User: The target is dihydrofolate reductase from Bacteroidales.

Target sequence: MKVTLIASVSANGKVLLANNPNHQIAPEVMEFLVQKAVESGNIVFGYSTYTMFIDALQDALAGKEIVVLSNNHEARSGHKTVHTPEEAVEYLRGKGMEEIIVGGGVQTYNVFLDKDLVTDIYFNVTPMVIGDGGTIGSKDDLFIKFDKMNYEPIIENVIRLHLSK

Starting nanobody, numbered sequentially along the chain: QVQLVESGGGSAQPGGSLRLSCAVSGSKSIILSVGWFRQAPGKQRELVARIHSIVNKTNYADSVKGRFTISRDNGWNTVYLQSNSLKPEDSAVYYCNVRILETDTGSKYDYWGQGTQVTVSS

Backbone model:
Amino acid sequence: MKVTLIASVSANGKVLLANNPNHQIAPEVMEFLVQKAVESGNIVFGYSTYTMFIDALQDALAGKEIVVLSNNHEARSGHKTVHTPEEAVEYLRGKGMEEIIVGGGVQTYNVFLDKDLVTDIYFNVTPMVIGDGGTIGSKDDLFIKFDKMNYEPIIENVIRLHLSK
Amino acid sequence: QVQLVESGGGSAQPGGSLRLSCAVSGSKSIILSVGWFRQAPGKQRELVARIHSIVNKTNYADSVKGRFTISRDNGWNTVYLQSNSLKPEDSAVYYCNVRILETDTGSKYDYWGQGTQVTVSS
């Protein structure tokens, strides 16, 4: 099972916060996220990220599996709520998915990383150094080595890194 | 298939205005962005303005900032370029571009209109 984490980060590795106007995320980053979700047939969000973006994304993701990872909240009718990253994997495998897209936020990235489920990472790197933002890798003993790294420029001053096992 | 029909080109005096329109039709496709490009004789085609559908953000070439405005209707059926304070340097063929994401495959495609001539007298 391919599990692909897609994040927008600063040059110093902080996850950009969509609700911070100084953390402007390039439109092409969201377009890539949608492209991967359409191609794979699914996307997994944490609840806060889900509520922030679902109105903008629901038409583009029509007919795709939208999974919300939350212990405290329910997704809208027609979307799936799960409580663990393993439940998300089991659910989407049962739907015949070959790749799972992890769309964030930072807590969702971290629970997937902590469970060693992630096979691929895309980092969309914006030319910022920030003190705020989300931290990927919350456990002190987290260590994941990827076999390959590729990169591509996607627009003026944004680079996409692809880590794969 | 996506079809694009441009209109609204023509002649203007310096300082004048024109409103370009691009009618967008097609089926089962996600519009990622629409844009206006232009090409003057002997020059490369260049971006004038782009609007992104998912985040509803606009970008402009520096040469048109403050003078041109890209907009669209709520359904993305028509995209407009309001071109104010026209200069002779704005004379070119203007092309509408639509970038599409296919709902079944996730493949991206660019579609182009036939172009509409804008001529600003010197």

Advisor: All structures and binding outcomes here are computed from modelled complexes, not measured.

User: For the first trial, what does swapping the binder's histidine 52 to tryptophan do to target engagement?

Advisor: Engagement is predicted to be far weaker. His52, in CDR2, rests on the target's Pro27 and hydrogen-bonds to Glu31. Tryptophan touches both, plus Glu28, but loses that bond. The binder's Arg99 gains a salt bridge to target Glu31, while its Ile54 and Lys57 lose contacts, suggesting that the double ring displaces its neighbours.

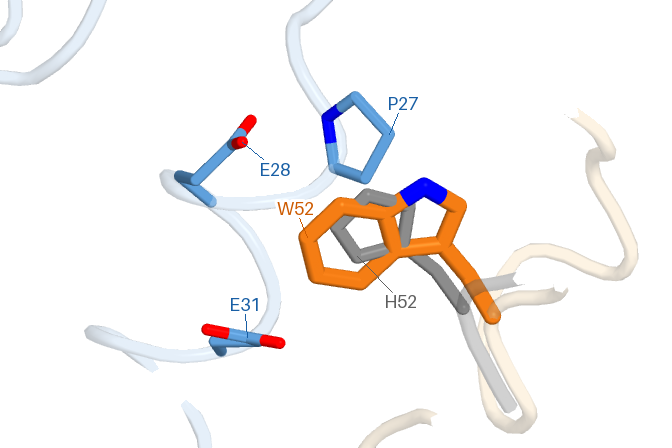
Histidine 52 to tryptophan, with the old side chain gray, the new one orange and target Pro27, Glu28 and Glu31 blue. Each close-up shows one of several predicted models, with close polar atoms joined by dashes; the text follows the consensus of the predictions, so the two can differ.

User: Do isoleucine 30 to tyrosine, valine 55 to tyrosine and glycine 106 to glutamine together strengthen or weaken the complex?

Advisor: They weaken it greatly in the prediction, leaving no reliable pose. Originally, binder Ile30 touches target Ala60, binder Val55 sits against target Pro27 and Met30, and binder Gly106 hydrogen-bonds through its backbone to target Gln35. All three swaps add bulk, so crowding is plausible, but none can be singled out.

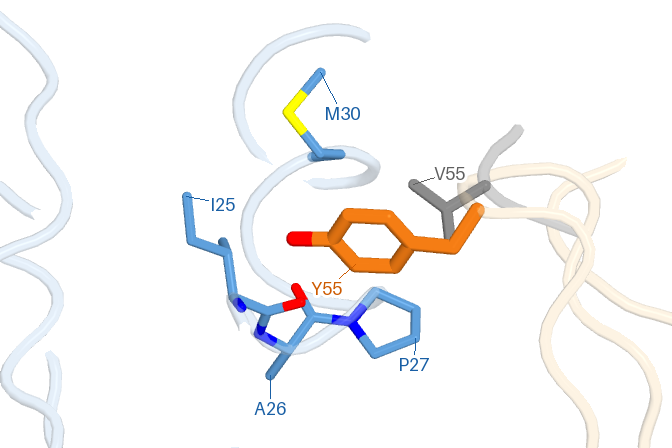
Valine 55 to tyrosine, overlaid on the earlier pose near target Pro27 and Met30.

User: Is glycine 106 to lysine a gain-of-binding swap?

Advisor: No, a large loss is predicted, with no dependable placement on the target. Glycine brings the CDR3 backbone close to target Gln35, and a long side chain may prevent that approach.

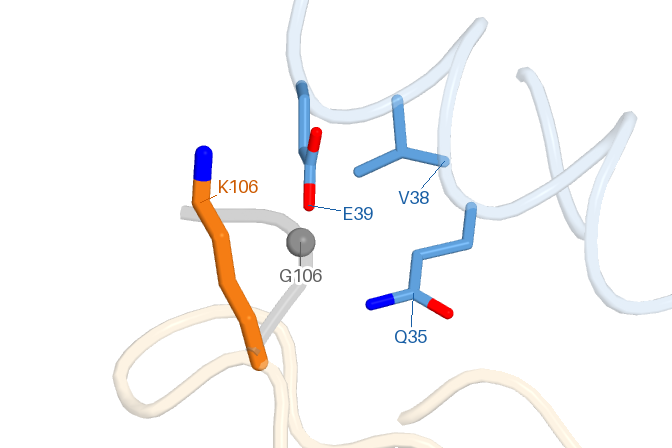
Glycine 106 to lysine, near target Gln35, Val38 and Glu39.

User: Does leucine 101 to phenylalanine make this a weaker binder?

Advisor: Yes, much weaker in the model, which finds no convincing complex. Leu101, in CDR3, nestles against Val34, Gln35 and Val38 on a target helix. Phenylalanine is also hydrophobic, but its rigid ring probably fits that surface poorly.

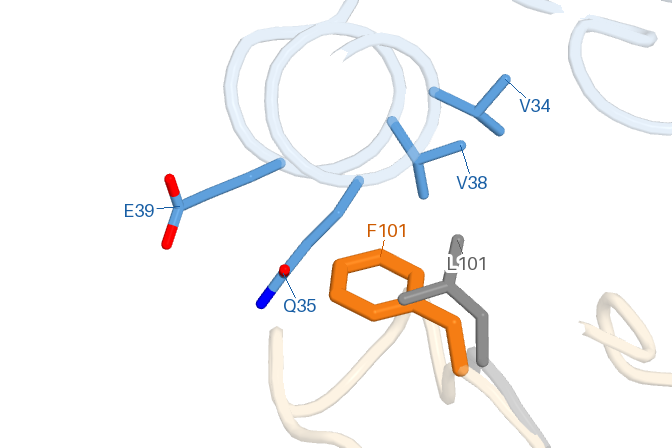
Leucine 101 to phenylalanine, overlaid on the earlier pose beside target Val34, Gln35 and Val38.

User: Is serine 33 to asparagine tolerated without loss of affinity?

Advisor: Yes, and predicted affinity even improves. Ser33, in CDR1, has no consistent target contact, whereas asparagine hydrogen-bonds to target Glu31. Its longer amide side chain apparently reaches a carboxylate that serine cannot. This becomes the best design so far.

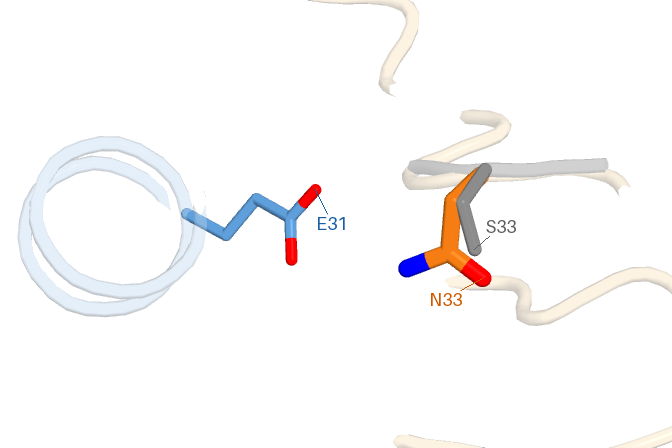
Serine 33 to asparagine, beside target Glu31.

User: Do histidine 52 to tyrosine, lysine 57 to glutamate and leucine 101 to isoleucine strengthen the binder's hold?

Advisor: Yes, the modelled hold is stronger, and all three join Asn33 in the best design so far. Tyr52 lies against target Pro27, Glu28 and Glu31, hydrogen-bonding to Glu28 where histidine bonded to Glu31. Binder Glu57 only grazes target Pro27, on which lysine rested. Ile101 keeps leucine's partners, and binder Ile30 gains target Val38. The credit cannot be divided among the swaps.

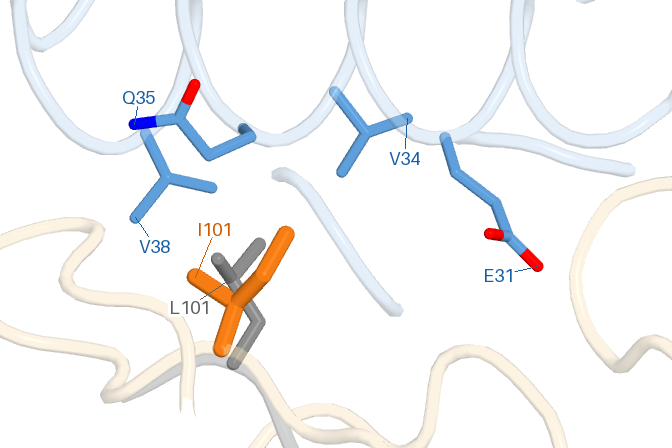
Leucine 101 to isoleucine, against target Val34, Gln35 and Val38.

User: What does isoleucine 54 to leucine do to engagement?

Advisor: Predicted engagement hardly changes, so Ile54 stays. In CDR2, leucine keeps isoleucine's contacts with target Glu31 and Val34 and adds target Met30 and Leu57, while binder Glu57 settles onto target Pro27. Either hydrophobic shape seems adequate, and the extra contacts bring no evident benefit.

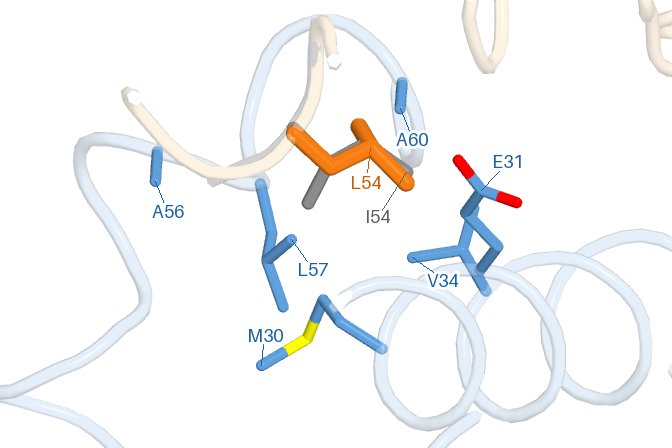
Isoleucine 54 to leucine, among target Met30, Glu31, Val34 and Leu57.

User: Does glycine 106 to asparagine strengthen or weaken the complex?

Advisor: It is predicted to weaken it sharply. Glycine here only skims target Gln35, Val38 and Glu39, while asparagine presses on Val38. The binder's Ile30 and Ile101 both lose that valine, and its Thr103 loses a backbone hydrogen bond to target Lys64, although its Ile54 gains target Met30. As with lysine, the added side chain probably leaves the loop unable to sit close.

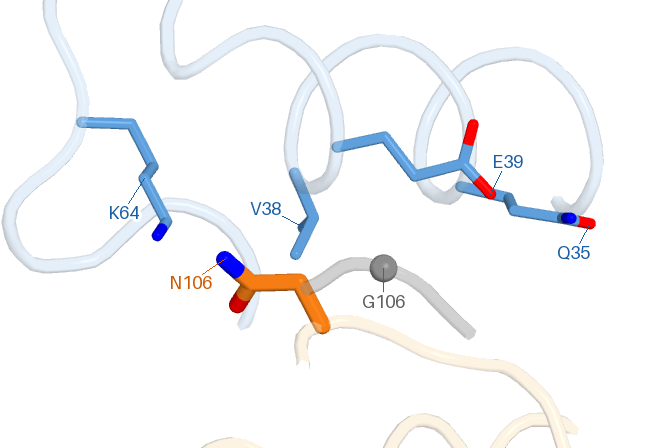
Glycine 106 to asparagine, near target Gln35, Val38, Glu39 and Lys64.

User: Do tyrosine 52 to asparagine, valine 55 to isoleucine and glycine 106 to proline make a gain-of-binding variant?

Advisor: No, computed binding falls steeply, and the pose becomes uncertain. The swaps remove the ring over target Pro27, enlarge a side chain beside target Met30 and stiffen CDR3. Any of these could contribute.

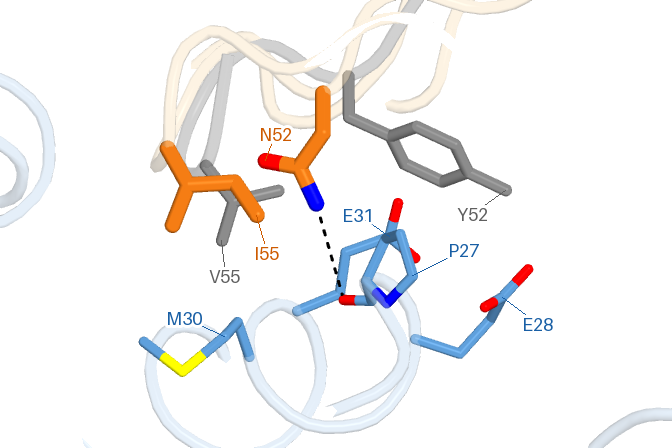
Tyrosine 52 to asparagine and valine 55 to isoleucine, near target Pro27, Glu28, Met30 and Glu31.

User: Does tyrosine 52 to isoleucine make the binder weaker?

Advisor: Yes, it is expected to be far weaker, with no trustworthy pose. Isoleucine offers neither a flat ring for target Pro27 nor a hydrogen bond for Glu28. Taken with histidine and tryptophan, this suggests the site prefers a single ring with a polar group.

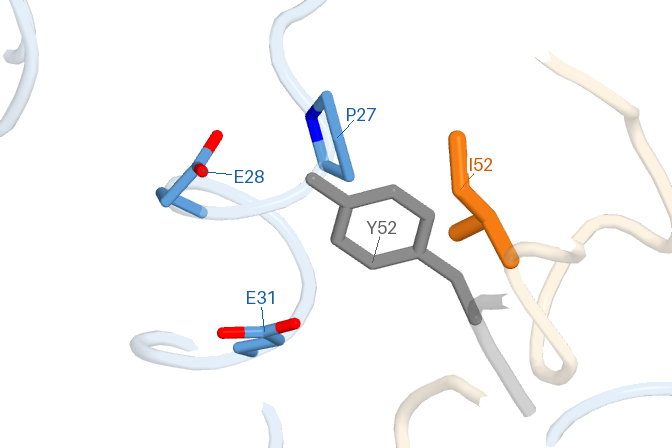
Tyrosine 52 to isoleucine, beside target Pro27, Glu28 and Glu31.

User: Is isoleucine 30 to valine tolerated without loss of affinity?

Advisor: Yes, predicted affinity is about the same. The shorter CDR1 side chain keeps target Ala60 and gives up Val38, so that second contact looks dispensable. The best design so far retains Ile30.

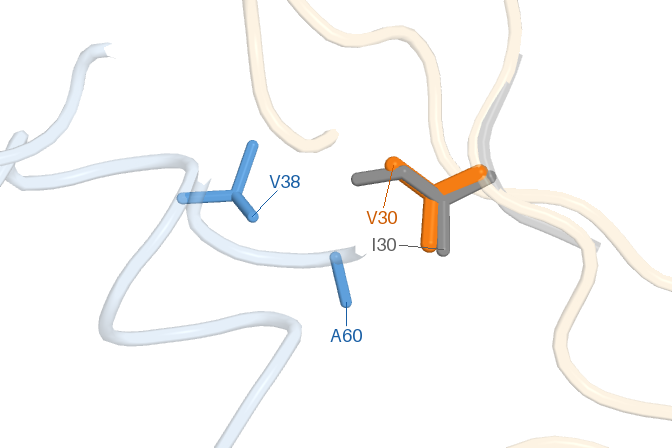
Isoleucine 30 to valine, near target Val38 and Ala60.

User: Does threonine 103 to arginine strengthen the hold on the target?

Advisor: Yes, stronger binding is predicted, and Arg103 is carried forward. This CDR3 position keeps its backbone hydrogen bond to target Lys64 and adds a bond to the backbone of target Asp59. Arginine's length and hydrogen-bond donors probably supply a second anchor beyond threonine's reach.

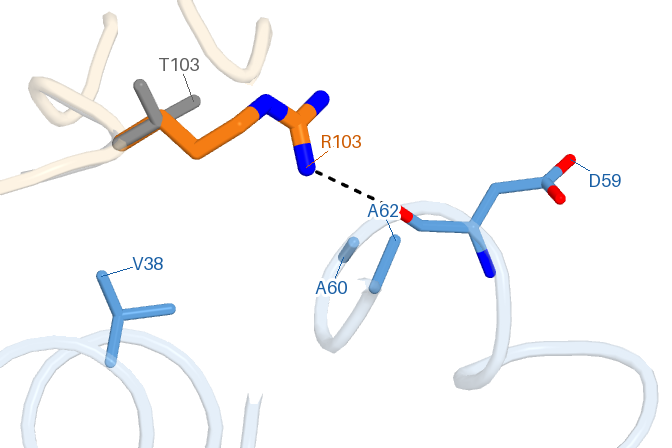
Threonine 103 to arginine, near target Asp59, Ala60 and Ala62.

User: How do isoleucine 30 to lysine, arginine 50 to tyrosine and isoleucine 101 to leucine affect engagement?

Advisor: Modelled engagement is far weaker, and no clear pose emerges. Lysine puts a charge where isoleucine met the target's nonpolar Val38 and Ala60, and tyrosine replaces a CDR2 arginine that only brushes target Glu28. Leu101 was workable in the starting design, making the other two likelier causes, though neither is tested alone.

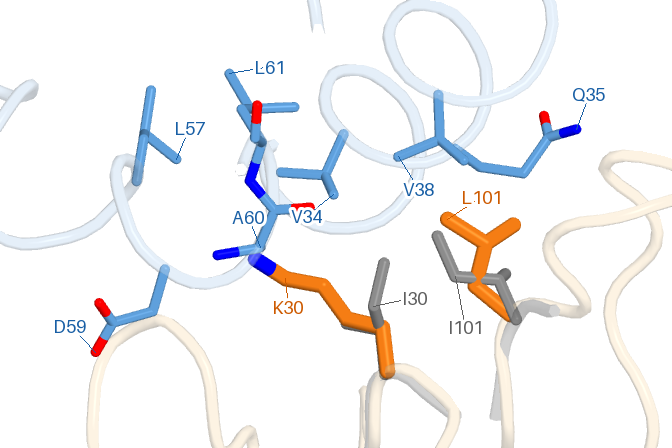
Isoleucine 101 to leucine and isoleucine 30 to lysine, overlaid on the earlier pose near target Val34, Val38 and Ala60.

User: Does glutamate 102 to arginine strengthen or weaken the complex?

Advisor: It does neither appreciably in the prediction, so Glu102 stays. Both side chains make only glancing contact with target Val38, which may be why reversing this CDR3 charge matters so little.

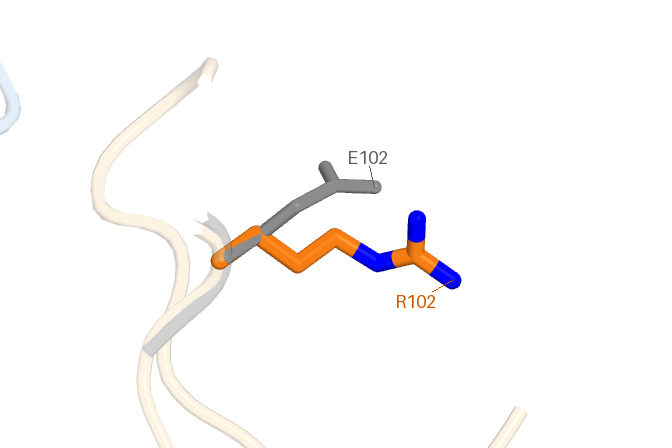
Glutamate 102 to arginine, with no target residue close enough to draw.

User: Do leucine 32 to isoleucine, arginine 50 to asparagine and glutamate 102 to proline amount to a gain in binding?

Advisor: No, the model predicts a heavy loss and cannot place the binder reliably. Binder Leu32, in CDR1, leans on target Glu31, while the other two hardly meet the target. Such sparse contacts do not explain the result, though altered loop shapes might.

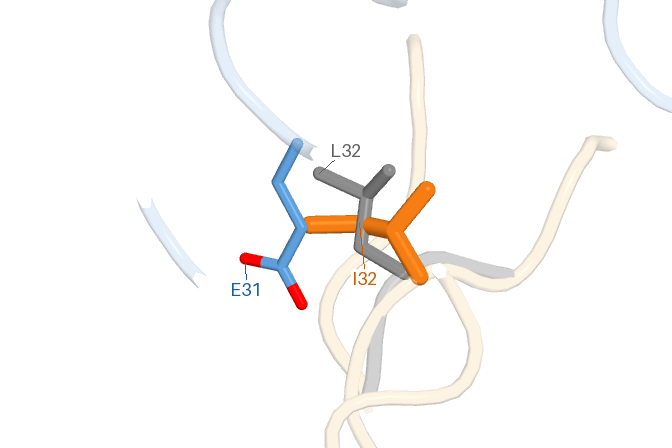
Leucine 32 to isoleucine, overlaid on the earlier pose beside target Glu31.

User: Does isoleucine 101 to valine make the binder weaker?

Advisor: No, computed binding is essentially unchanged, and Ile101 stays. Valine keeps target Gln35 and Val38 but loses Val34, while binder Ile54 trades target Glu31 for Met30. This spot seems to accept a smaller side chain more readily than a ring.

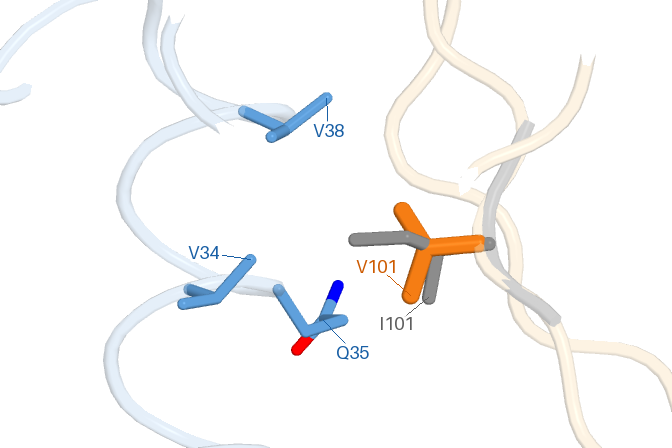
Isoleucine 101 to valine, against target Val34, Gln35 and Val38.

User: Are tyrosine 52 to arginine, threonine 105 to proline and glycine 106 to glutamine tolerated without loss of affinity?

Advisor: No, predicted affinity drops greatly, with no credible pose. Arginine might seem suited to target Glu28 and Glu31, but it removes the ring covering Pro27. Proline constrains CDR3 where threonine just grazed target Glu39, and glutamine replaces the glycine whose backbone bonds to target Gln35. Their separate effects are unknown.

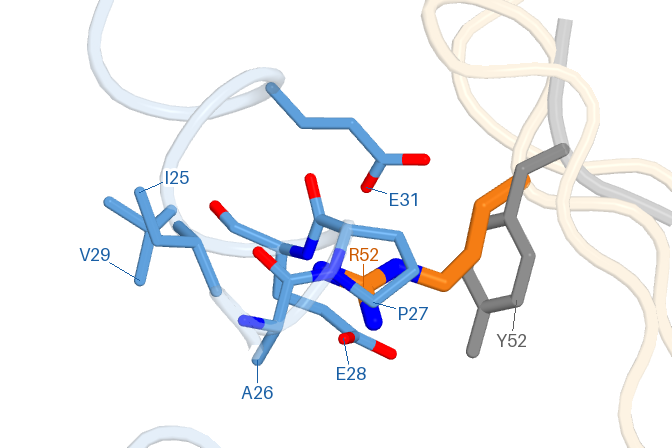
Tyrosine 52 to arginine, overlaid on the earlier pose near target Pro27, Glu28 and Glu31.

User: Which design is best overall?

Advisor: The one carrying Asn33, Tyr52, Glu57, Ile101 and Arg103. It has a confidently modelled interface and is predicted to bind far better than the start.

Final sequence: QVQLVESGGGSAQPGGSLRLSCAVSGSKSIILNVGWFRQAPGKQRELVARIYSIVNETNYADSVKGRFTISRDNGWNTVYLQSNSLKPEDSAVYYCNVRIIERDTGSKYDYWGQGTQVTVSS

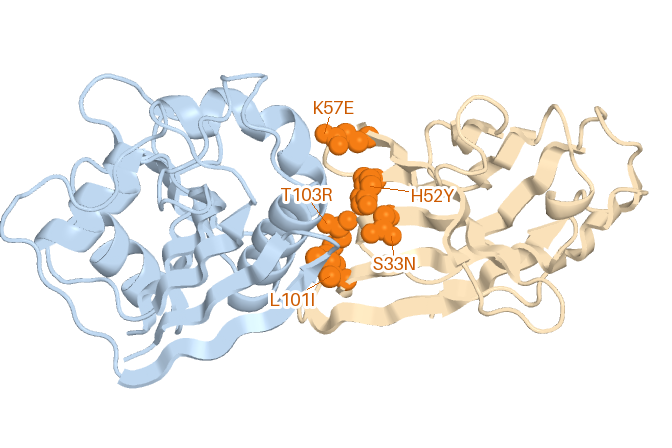
The whole final complex, with the target pale blue, the binder pale orange and the side chains that differ from the start as orange spheres.

User: What does this target want from a binder?

Advisor: The predictions favor close coverage of the target's helical surface from Pro27 to Val38, with a further anchor at Asp59 and Lys64.

Near the acidic Glu28 and Glu31, they favor hydrogen-bonding partners: binder Asn33 and a single polar ring at binder position 52, tyrosine in the best design. Along Val34, Gln35 and Val38, they favor modest aliphatic side chains, with isoleucine or leucine at binder position 54 and isoleucine or valine at 101. The same holds for isoleucine or valine at binder position 30, against target Ala60. Binder Arg103 reaches the backbone of target Asp59, and binder Gly106 keeps its loop close to target Gln35. The binder's Leu32, Val55 and Lys108 complete the interface, though none is tested alone.

The swaps to avoid in the binder are tryptophan or isoleucine at 52, phenylalanine at 101 and, judging by every replacement tried, adding a side chain at 106.